User: The target is the phage gp6-like head-tail connector protein from Pseudomonadota: MNLVTLEQAKEHLRVDGNDEDDLIQLKLDAAHEQAVQYLNRSVYDTQAEVDAAVDEDRPMVVNASVKTAILLTLGHLYANRETADIPDGARALLTPWRIHWGV

The starting antibody Fv, with each chain numbered sequentially and its residues prefixed H: or L:, is: VH: QVQLVQSGAEVKKPGASVKVSCKAFGYTFTDYYMHWVRQAPGQGLEWVGWINPDSGETNYAQKFQGRVTMTRDTSISTAYMELSRLRSDDTAVYYCARFDLFDQKADIWGQGTMVTVSS VL: DIQMTQSPSSVSASVGDRVTIACRASESDVNIINWYQQRPGKAPQLLIYANILLQSGVPSRFSGSGSGTDFTLTINSLQPEDFATYYCQQQTIRSATFGGGTKLEIK

In silico complex, binder last:
């Protein structure tokens, strides 16, 4: 699931051409996964997808903060070829939308 | 404690070159990119380019391609920007700025170096 | 080619006023915007990053808002030290583009 498209990712990274598409997609998928894991909820592009997500706990429609967090994380992964935690700024953007399990 | 200290003002003639230095204190120099930004008198900010001090990789704004060279010396935590074939419209204050790649922000700025290009 | 249109170019205001400064990005609807303050004769200082996040040490009277192509810096209850020039900046991993600036002057 790509809430930020490969085209949008390439615009943000300022990458022309298609030679790195597989690598960028891999890093975009990782950035998306890190954001979703921090949010502890499913994120969809549309309300219709959220409404269709029966048996899920509090799915949400993507918003600008989630997209910005994915872009920050992607930029870091792309520039810094090693693994990294979600950026502090990305965490700050995601925190208001995060859900927790009381246990 | 974290700061960037730049070299002093320069006066140059058209056609000459200038090399501005930017020394980093209080942080690991190779962990952050260094951006260079200039400001002509009475004008706004203009991005010149960046260097990754760890690898030496650079990227320059199109306007400066072919005239600017950014380098660094990691043993003294110092970045350099050299601008060649100077013109009068290169007169500006030149800033270095530490770039936090993680949060994509320029969070610490040098004090600026005035470069004046005149006959 | 990315352009940042910043408005107004100047504002006159009094201590205690609320001021808003607008910034519009061209070309892309996926933008990361930073805001900088520059006092006369000084280097720029970061105020807001990632569209809405307040940089450490910046007073809470500053706030950023907006998304997509339209962004706003708001200063609540102006203080004497807030009279400066403000720049928005579109940031990518490889480059930066600054707005033209907004000079905030005391009325």
């Amino acid at each position: 699931m790509n809430l930020v498209t490969l085209e949008q990712a390439k615009e943000h990274l300022r990458v022309d051409g298609n030679d790195e598409d597989d690598l960028i997609q891999l890093k975009l998928d990782a950035a998306h996964e890190q954001a979703v894991q921090y949010l502890n909820r499913s994120v969809y592009d549309t309300q219709a997808e959220v409404d269709a997500a029966v048996d899920e706990d509090r799915p949400m429609v993507v918003n600008a903060s989630v997209k910005t967090a994915i872009l920050l994380t992607l930029g870091h992964l792309y520039a810094n070829r090693e693994t990294a935690d979600i950026p502090d700024g990305a965490r700050a953007l995601l925190t208001p939308w995060r859900i927790h399990w009381g246990v | 404690q974290v700061q960037l200290v730049q070299s002093g003002a320069e006066v140059k003639k058209p056609g000459a070159s200038v090399k501005v230095s930017c020394k980093a204190f209080g942080y690991t120099f190779t962990d952050y990119y260094m951006h260079w930004v200039r400001q002509a008198p009475g004008q706004g900010l203009e991005w010149v380019g960046w260097i990754n001090p760890d690898s030496g990789e650079t990227n320059y704004a199109q306007k400066f391609q072919g005239r600017v060279t950014m380098t660094r010396d990691t043993s003294i935590s110092t970045a350099y920007m050299e601008l060649s074939r100077l013109r009068s419209d290169d007169t500006a204050v030149y800033y270095c700025a530490r770039f936090d790649l993680f949060d994509q922000k320029a969070d610490i700025w040098g004090q600026g170096t005035m470069v004046t290009v005149s006959s | 080619d990315i352009q940042m249109t910043q408005s107004p170019s100047s504002v006159s205001a009094s201590v205690g006023d609320r001021v808003t400064i607008a910034c519009r990005a061209s070309e892309s609807d996926v933008n990361i915007i930073n805001w900088y303050q520059q006092r006369p004769g000084k280097a720029p200082q970061l105020l807001i990053y990632a569209n809405i996040l307040l940089q450490s040490g910046v007073p809470s009277r500053f706030s950023g808002s907006g998304s997509g192509t339209d962004f706003t810096l708001t200063i609540n209850s102006l203080q004497p030290e807030d009279f400066a020039t403000y720049y928005c900046q579109q940031q990518t991993i490889r480059s930066a583009t600054f707005g033209g600036g907004t000079k905030l002057e005391i009325k």

Expert: All structures and binding effects here are computed predictions, not laboratory measurements.

User: What's the verdict on H:F102W?

Expert: Neutral, with predicted binding about unchanged. In CDR-H3, H:Phe102 rests against the target's His76, Ile86 and Pro87. Tryptophan keeps His76 and Pro87 but gives up Ile86, so the larger ring seems to add nothing. The starting design remains the parent sequence.

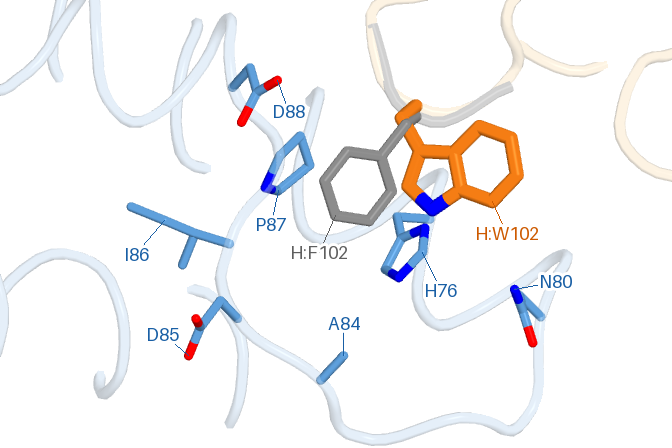
H:F102W, with the old side chain gray, the new one orange and target residues, including His76, Ile86 and Pro87, blue. Only one of the repeated predictions is pictured each time, with dashes for its possible hydrogen bonds; the text follows the consensus of the predictions, so the two can differ.

User: Is binding enhanced by the H:F102N mutant?

Expert: No, it is predicted to be essentially unaltered, and the parent sequence stays. Asparagine lies against His76 and Pro87 and hydrogen-bonds to the target's His76 and Asn80. Those bonds may offset losing the Ile86 contact and, elsewhere, the one between H:Phe102's distant light-chain counterpart at the interface, L:Ile2, and target Arg14.

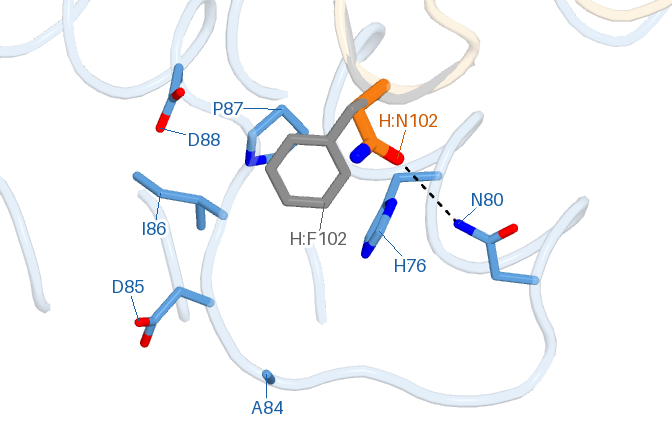
H:F102N beside target His76, Asn80, Ile86 and Pro87.

User: In the model, does L:D29E with L:I32A tighten or loosen the complex?

Expert: It loosens the modelled complex greatly, and neither is kept. In CDR-L1, L:Asp29 only grazes target Gln8, while L:Ile32 sits against His12 and Leu72. The mutant has no reliable pose. Alanine plausibly removes needed hydrophobic packing, though the two effects cannot be separated.

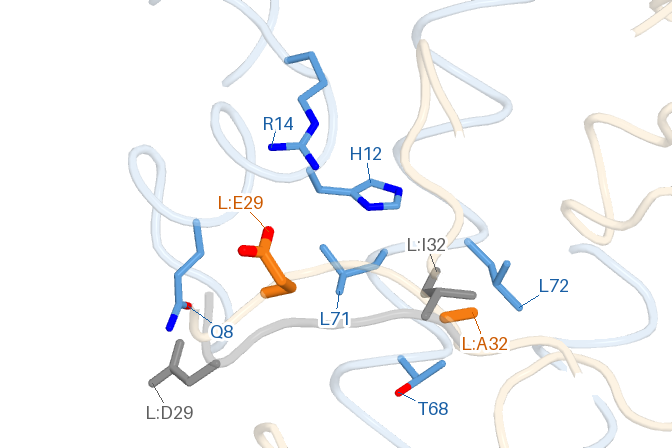
L:D29E and L:I32A overlaid on the parent pose, near target Gln8, His12 and Leu72.

User: If the parent sequence acquires H:D31E and H:Q104F, which way would binding move?

Expert: Far downward, by prediction, so both are dropped. H:Asp31 in CDR-H1 has no lasting target contact, whereas H:Gln104 in CDR-H3 hydrogen-bonds to His12 and touches Leu72. Phenylalanine is bulkier and cannot make that bond, which makes it the likelier cause, but it is not tested alone and the mutant cannot be placed with confidence.

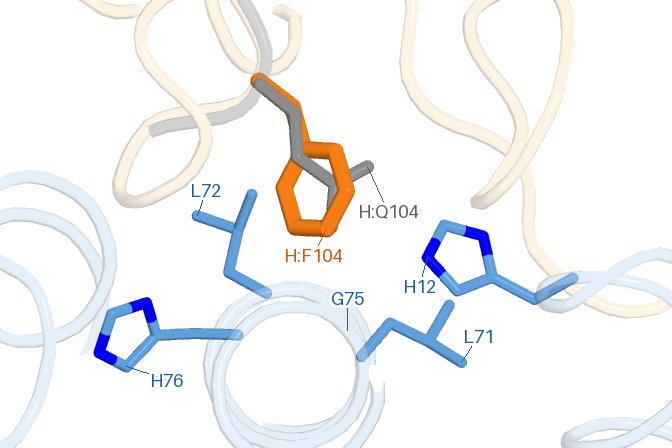
H:Q104F overlaid on the parent pose, near target His12 and Leu72.

User: What's the verdict on H:F102E with L:I93L?

Expert: Favourable: predicted binding improves, and both enter the parent sequence. H:Glu102 keeps the target's His76 and Pro87 but not Ile86. In CDR-L3, L:Leu93 still meets target Leu13 and Gly75, trades Ala79 for Tyr78, and gains a backbone-to-backbone hydrogen bond with His12. L:Ile32 also picks up Thr68. Leucine may seat the loop better, but the credit belongs to the pair.

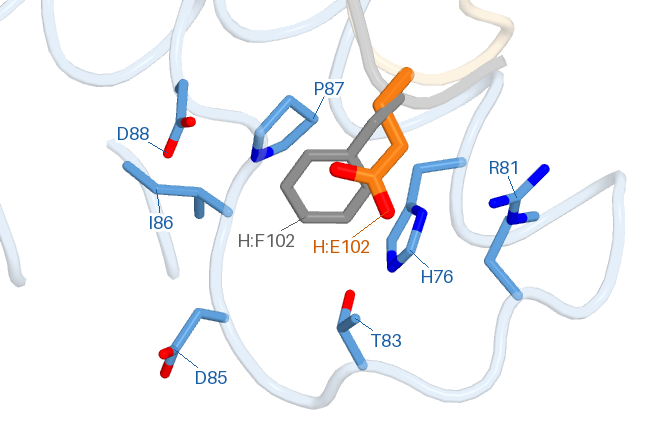
H:F102E beside target His76, Ile86 and Pro87.

User: Does L:S95W enhance binding?

Expert: No, computed binding is essentially unaltered, and it is not retained. L:Ser95 in CDR-L3 hardly reaches target Arg14. Tryptophan lies against that arginine, and L:Thr92 gains contact with His12, yet the added packing brings no evident benefit.

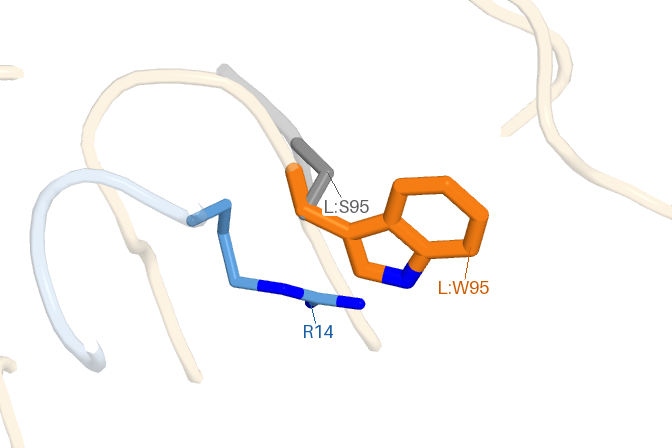
L:S95W beside target Arg14.

User: Does L:I32T with L:I52S tighten or loosen the modelled complex?

Expert: It loosens it sharply in the model, so the parent sequence stands. L:Ile32 nestles among the target's His12, Thr68, Leu71 and Leu72, and L:Ile52 in CDR-L2 touches target Leu93. No dependable pose emerges. Small polar side chains probably suit these leucine-rich surfaces poorly, though either substitution could be responsible.

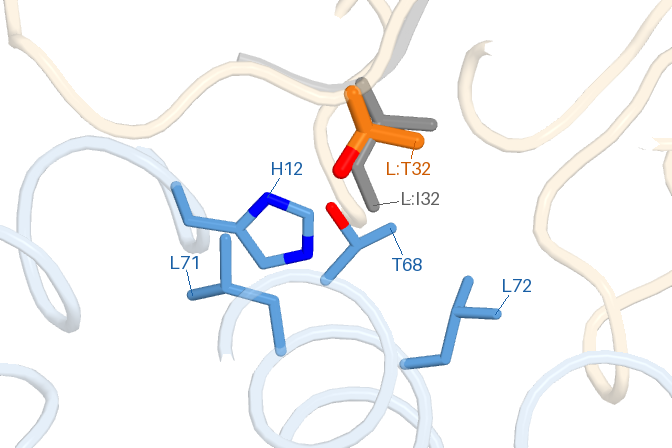
L:I32T among target His12, Thr68, Leu71 and Leu72.

User: Suppose the parent sequence acquires L:I32L and L:L93D. Where would binding go?

Expert: Steeply downward, the prediction says, and neither carries forward. L:Ile32 fits against target Leu71 and Leu72, and L:Leu93 against Leu13, Gly75 and Tyr78. The mutant's placement is uncertain. Burying aspartate's charge in a largely nonpolar patch could be costly, and leucine's different branching might fit badly at L:32.

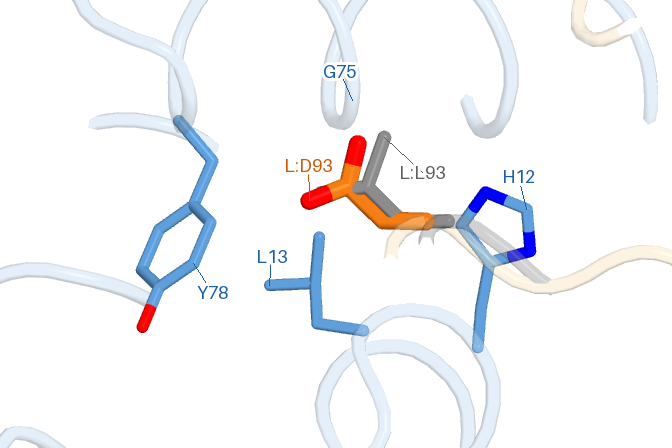
L:L93D among target His12, Leu13, Gly75 and Tyr78.

User: What's the verdict on H:E102Y with L:A50Q?

Expert: Unfavourable, with far weaker predicted binding, so both are discarded. H:Glu102 contacts target His76 and Pro87, while L:Ala50 in CDR-L2 just brushes target Thr68, Leu72 and Leu93. There is no trustworthy pose to inspect. Since H:102 accommodates other aromatic rings, suspicion falls on the glutamine.

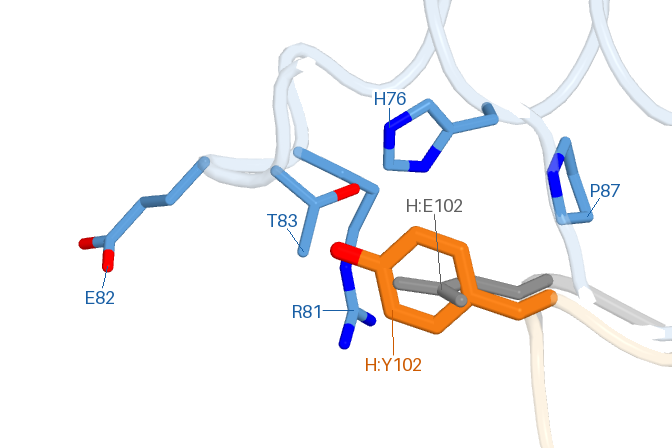
H:E102Y overlaid on the parent pose, near target His76 and Pro87.

User: Is binding enhanced by H:D103N?

Expert: No, it is essentially unaltered in the prediction, and H:Asp103 stays. Both side chains hydrogen-bond from CDR-H3 to the backbone of target Gly89, which suggests that the negative charge is dispensable.

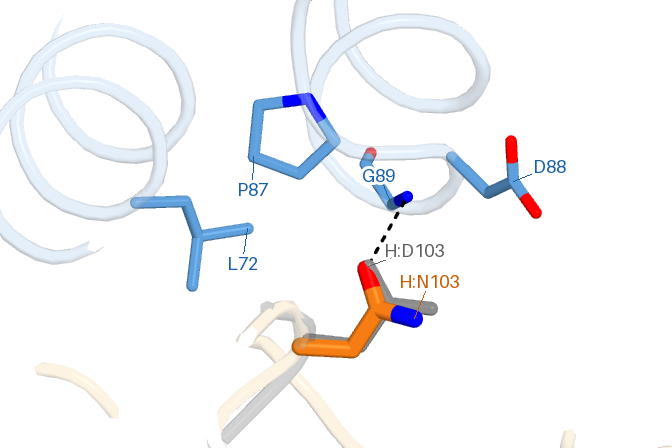
H:D103N beside target Asp88 and Gly89.

User: In the model, does L:I52P tighten or loosen the complex?

Expert: Neither; modelled binding is about the same, and proline is not adopted. It loses most of isoleucine's contact with target Leu93, and both L:Ile32 and L:Asn51 let go of Thr68. New contacts may compensate: L:Val30 with Lys67, L:Thr92 with His12, and L:Arg94 with Arg14.

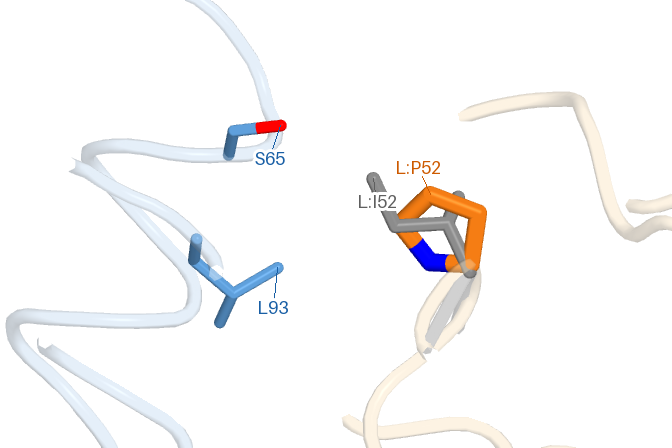
L:I52P beside target Ser65 and Leu93.

User: If the parent sequence takes on L:L93S, which way would binding move?

Expert: Probably nowhere; the prediction stays flat, and L:Leu93 remains. Serine gives up the packing with target Leu13, Gly75 and Tyr78 but preserves the backbone bond to His12. L:Thr92 gains His12 and L:Arg94 gains Arg14, while H:Asp103 sits near the similarly charged Asp88. The backbone bond may matter more at L:93 than side-chain bulk.

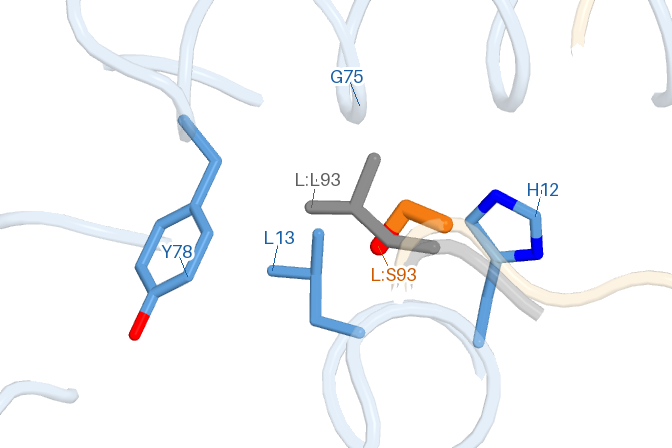
L:L93S among target His12, Leu13, Gly75 and Tyr78.

User: What's the verdict on L:A50Q alone?

Expert: Unfavourable, with far weaker computed binding, so L:Ala50 stays. Its methyl group lies at the edge of contact with target Thr68, Leu72 and Leu93, and glutamine yields no convincing pose, probably for lack of room. This substitution is enough to account for the drop seen when it is paired with H:E102Y.

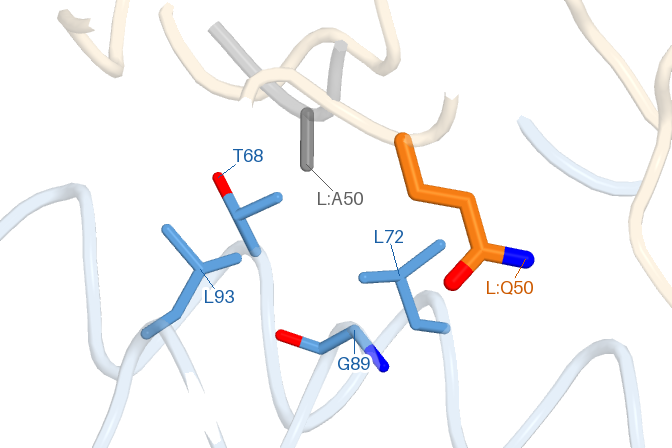
L:A50Q among target Thr68, Leu72, Gly89 and Leu93.

User: Is binding enhanced by H:D103H with L:Y49Q?

Expert: No, it is predicted to be greatly diminished, and neither is kept. H:Asp103 bonds to the backbone of target Gly89, which the framework residue L:Tyr49 only skims. The mutant's pose is unresolved. Histidine may disrupt that bond, or the tyrosine may support neighbouring loops; the contacts don't settle it.

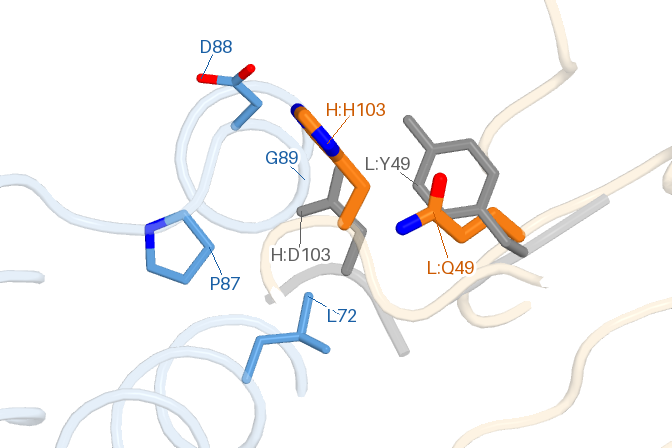
H:D103H and L:Y49Q overlaid on the parent pose, near target Asp88 and Gly89.

User: Does H:E102S with L:T92A tighten or loosen the complex?

Expert: It tightens the modelled complex, and both join the parent sequence. H:Ser102 keeps target Pro87 and hydrogen-bonds to His76, where glutamate only makes packing contact. In CDR-L3, L:Ala92 retains threonine's contact with Arg14 and also touches His12. Smaller side chains may let both loops settle closer, but each one's share is unknown.

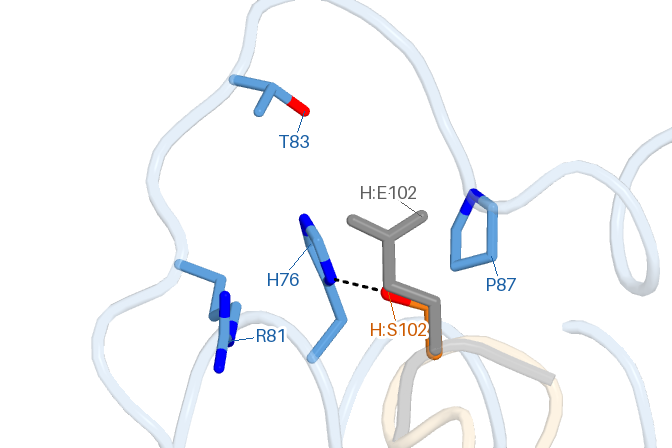
H:E102S beside target His76 and Pro87.

User: If the parent sequence now acquires H:S102I, where would binding go?

Expert: Downward, by prediction, so serine stays. Isoleucine touches target His76 and Pro87 but has no hydroxyl to bond with the histidine, which may explain the loss.

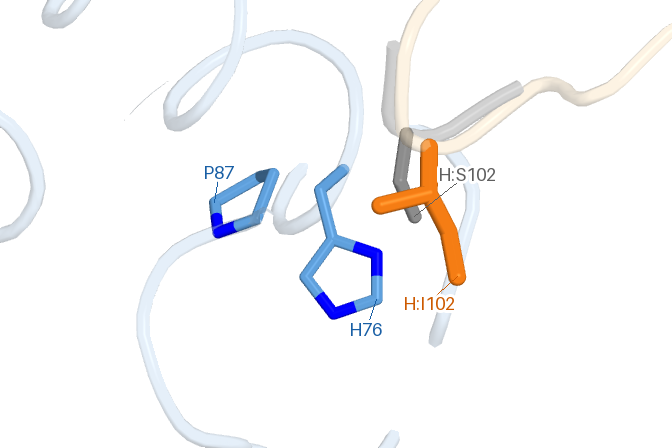
H:S102I beside target His76 and Pro87.

User: What's the verdict on H:S102F?

Expert: Unfavourable, with weaker predicted binding, and serine again stays. Phenylalanine likewise meets target His76 and Pro87 without the hydrogen bond. Yet asparagine bonds to His76 and only matches phenylalanine in the starting design, so serine's advantage probably combines that bond with small size, or depends on the other substitutions present.

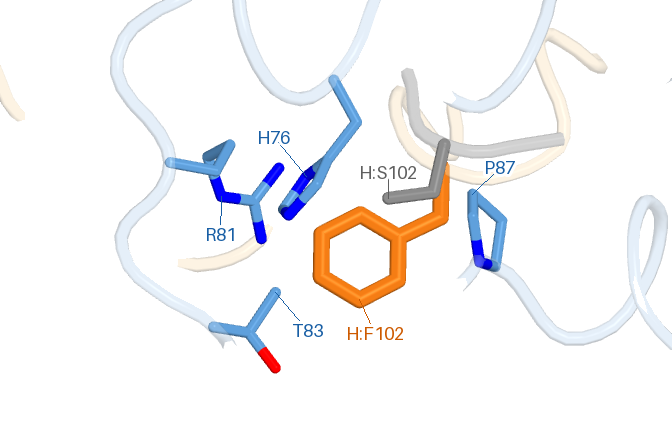
H:S102F near target His76, Arg81, Thr83 and Pro87.

User: Is binding enhanced by L:V30L?

Expert: Yes, predicted binding is enhanced, and the substitution is kept. In CDR-L1, L:Val30 contacts target Gln8 and Leu71. Leucine holds both and extends to Val4 and Lys67, so its extra length appears to fill this patch more fully.

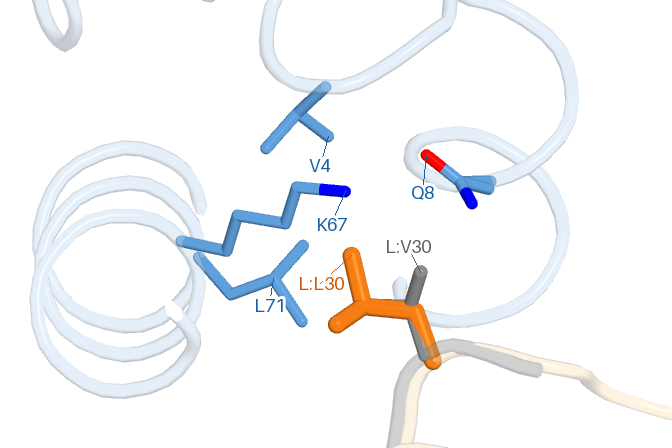
L:V30L among target Val4, Gln8, Lys67 and Leu71.

User: Which design ranks best overall?

Expert: The one carrying H:F102S, L:V30L, L:T92A and L:I93L. It is predicted to bind far better than the start, with moderate confidence in its interface: VH: QVQLVQSGAEVKKPGASVKVSCKAFGYTFTDYYMHWVRQAPGQGLEWVGWINPDSGETNYAQKFQGRVTMTRDTSISTAYMELSRLRSDDTAVYYCARFDLSDQKADIWGQGTMVTVSS VL: DIQMTQSPSSVSASVGDRVTIACRASESDLNIINWYQQRPGKAPQLLIYANILLQSGVPSRFSGSGSGTDFTLTINSLQPEDFATYYCQQQALRSATFGGGTKLEIK

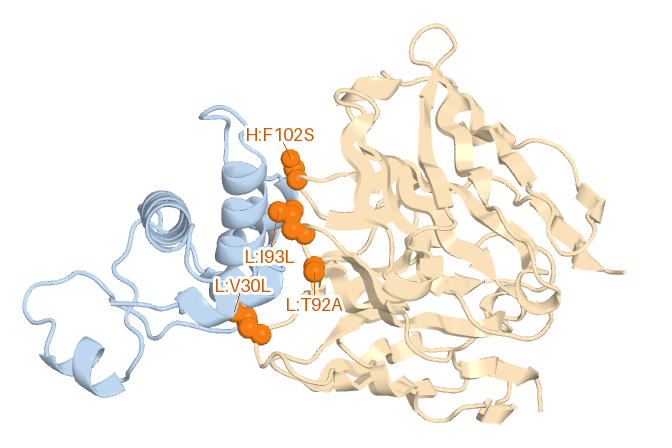
The whole final complex, with the target pale blue, the binder pale orange and side chains that differ from the start as orange spheres.

User: What does this target want from a binder?

Expert: The predictions favour aliphatic side chains against its helices: L:Leu30 by Leu71 and Lys67, L:Ile32 by His12, Thr68, Leu71 and Leu72, and a small alanine at L:50. L:Leu93 makes a backbone bond to His12, though serine serves about as well, and alanine suits the neighbouring L:92, at least alongside H:Ser102.

In CDR-H3 they favour hydrogen bonding: a small serine at H:102 for target His76, aspartate or asparagine at H:103 for the Gly89 backbone, and H:Gln104 for His12. Light-chain polar residues add bonds, including L:Ser28 to Glu11, L:Asn51 to Thr68, and L:Gln90 and L:Ser95 to Arg14.

They argue most clearly against glutamine at L:50 and against replacing H:Ser102 with isoleucine or phenylalanine. Changing L:Ile32, or introducing H:Q104F, L:L93D, H:D103H or L:Y49Q, also looks risky, though that evidence comes only from paired substitutions. Extra bulk, as with tryptophan at H:102 or L:95, brings no predicted gain by itself.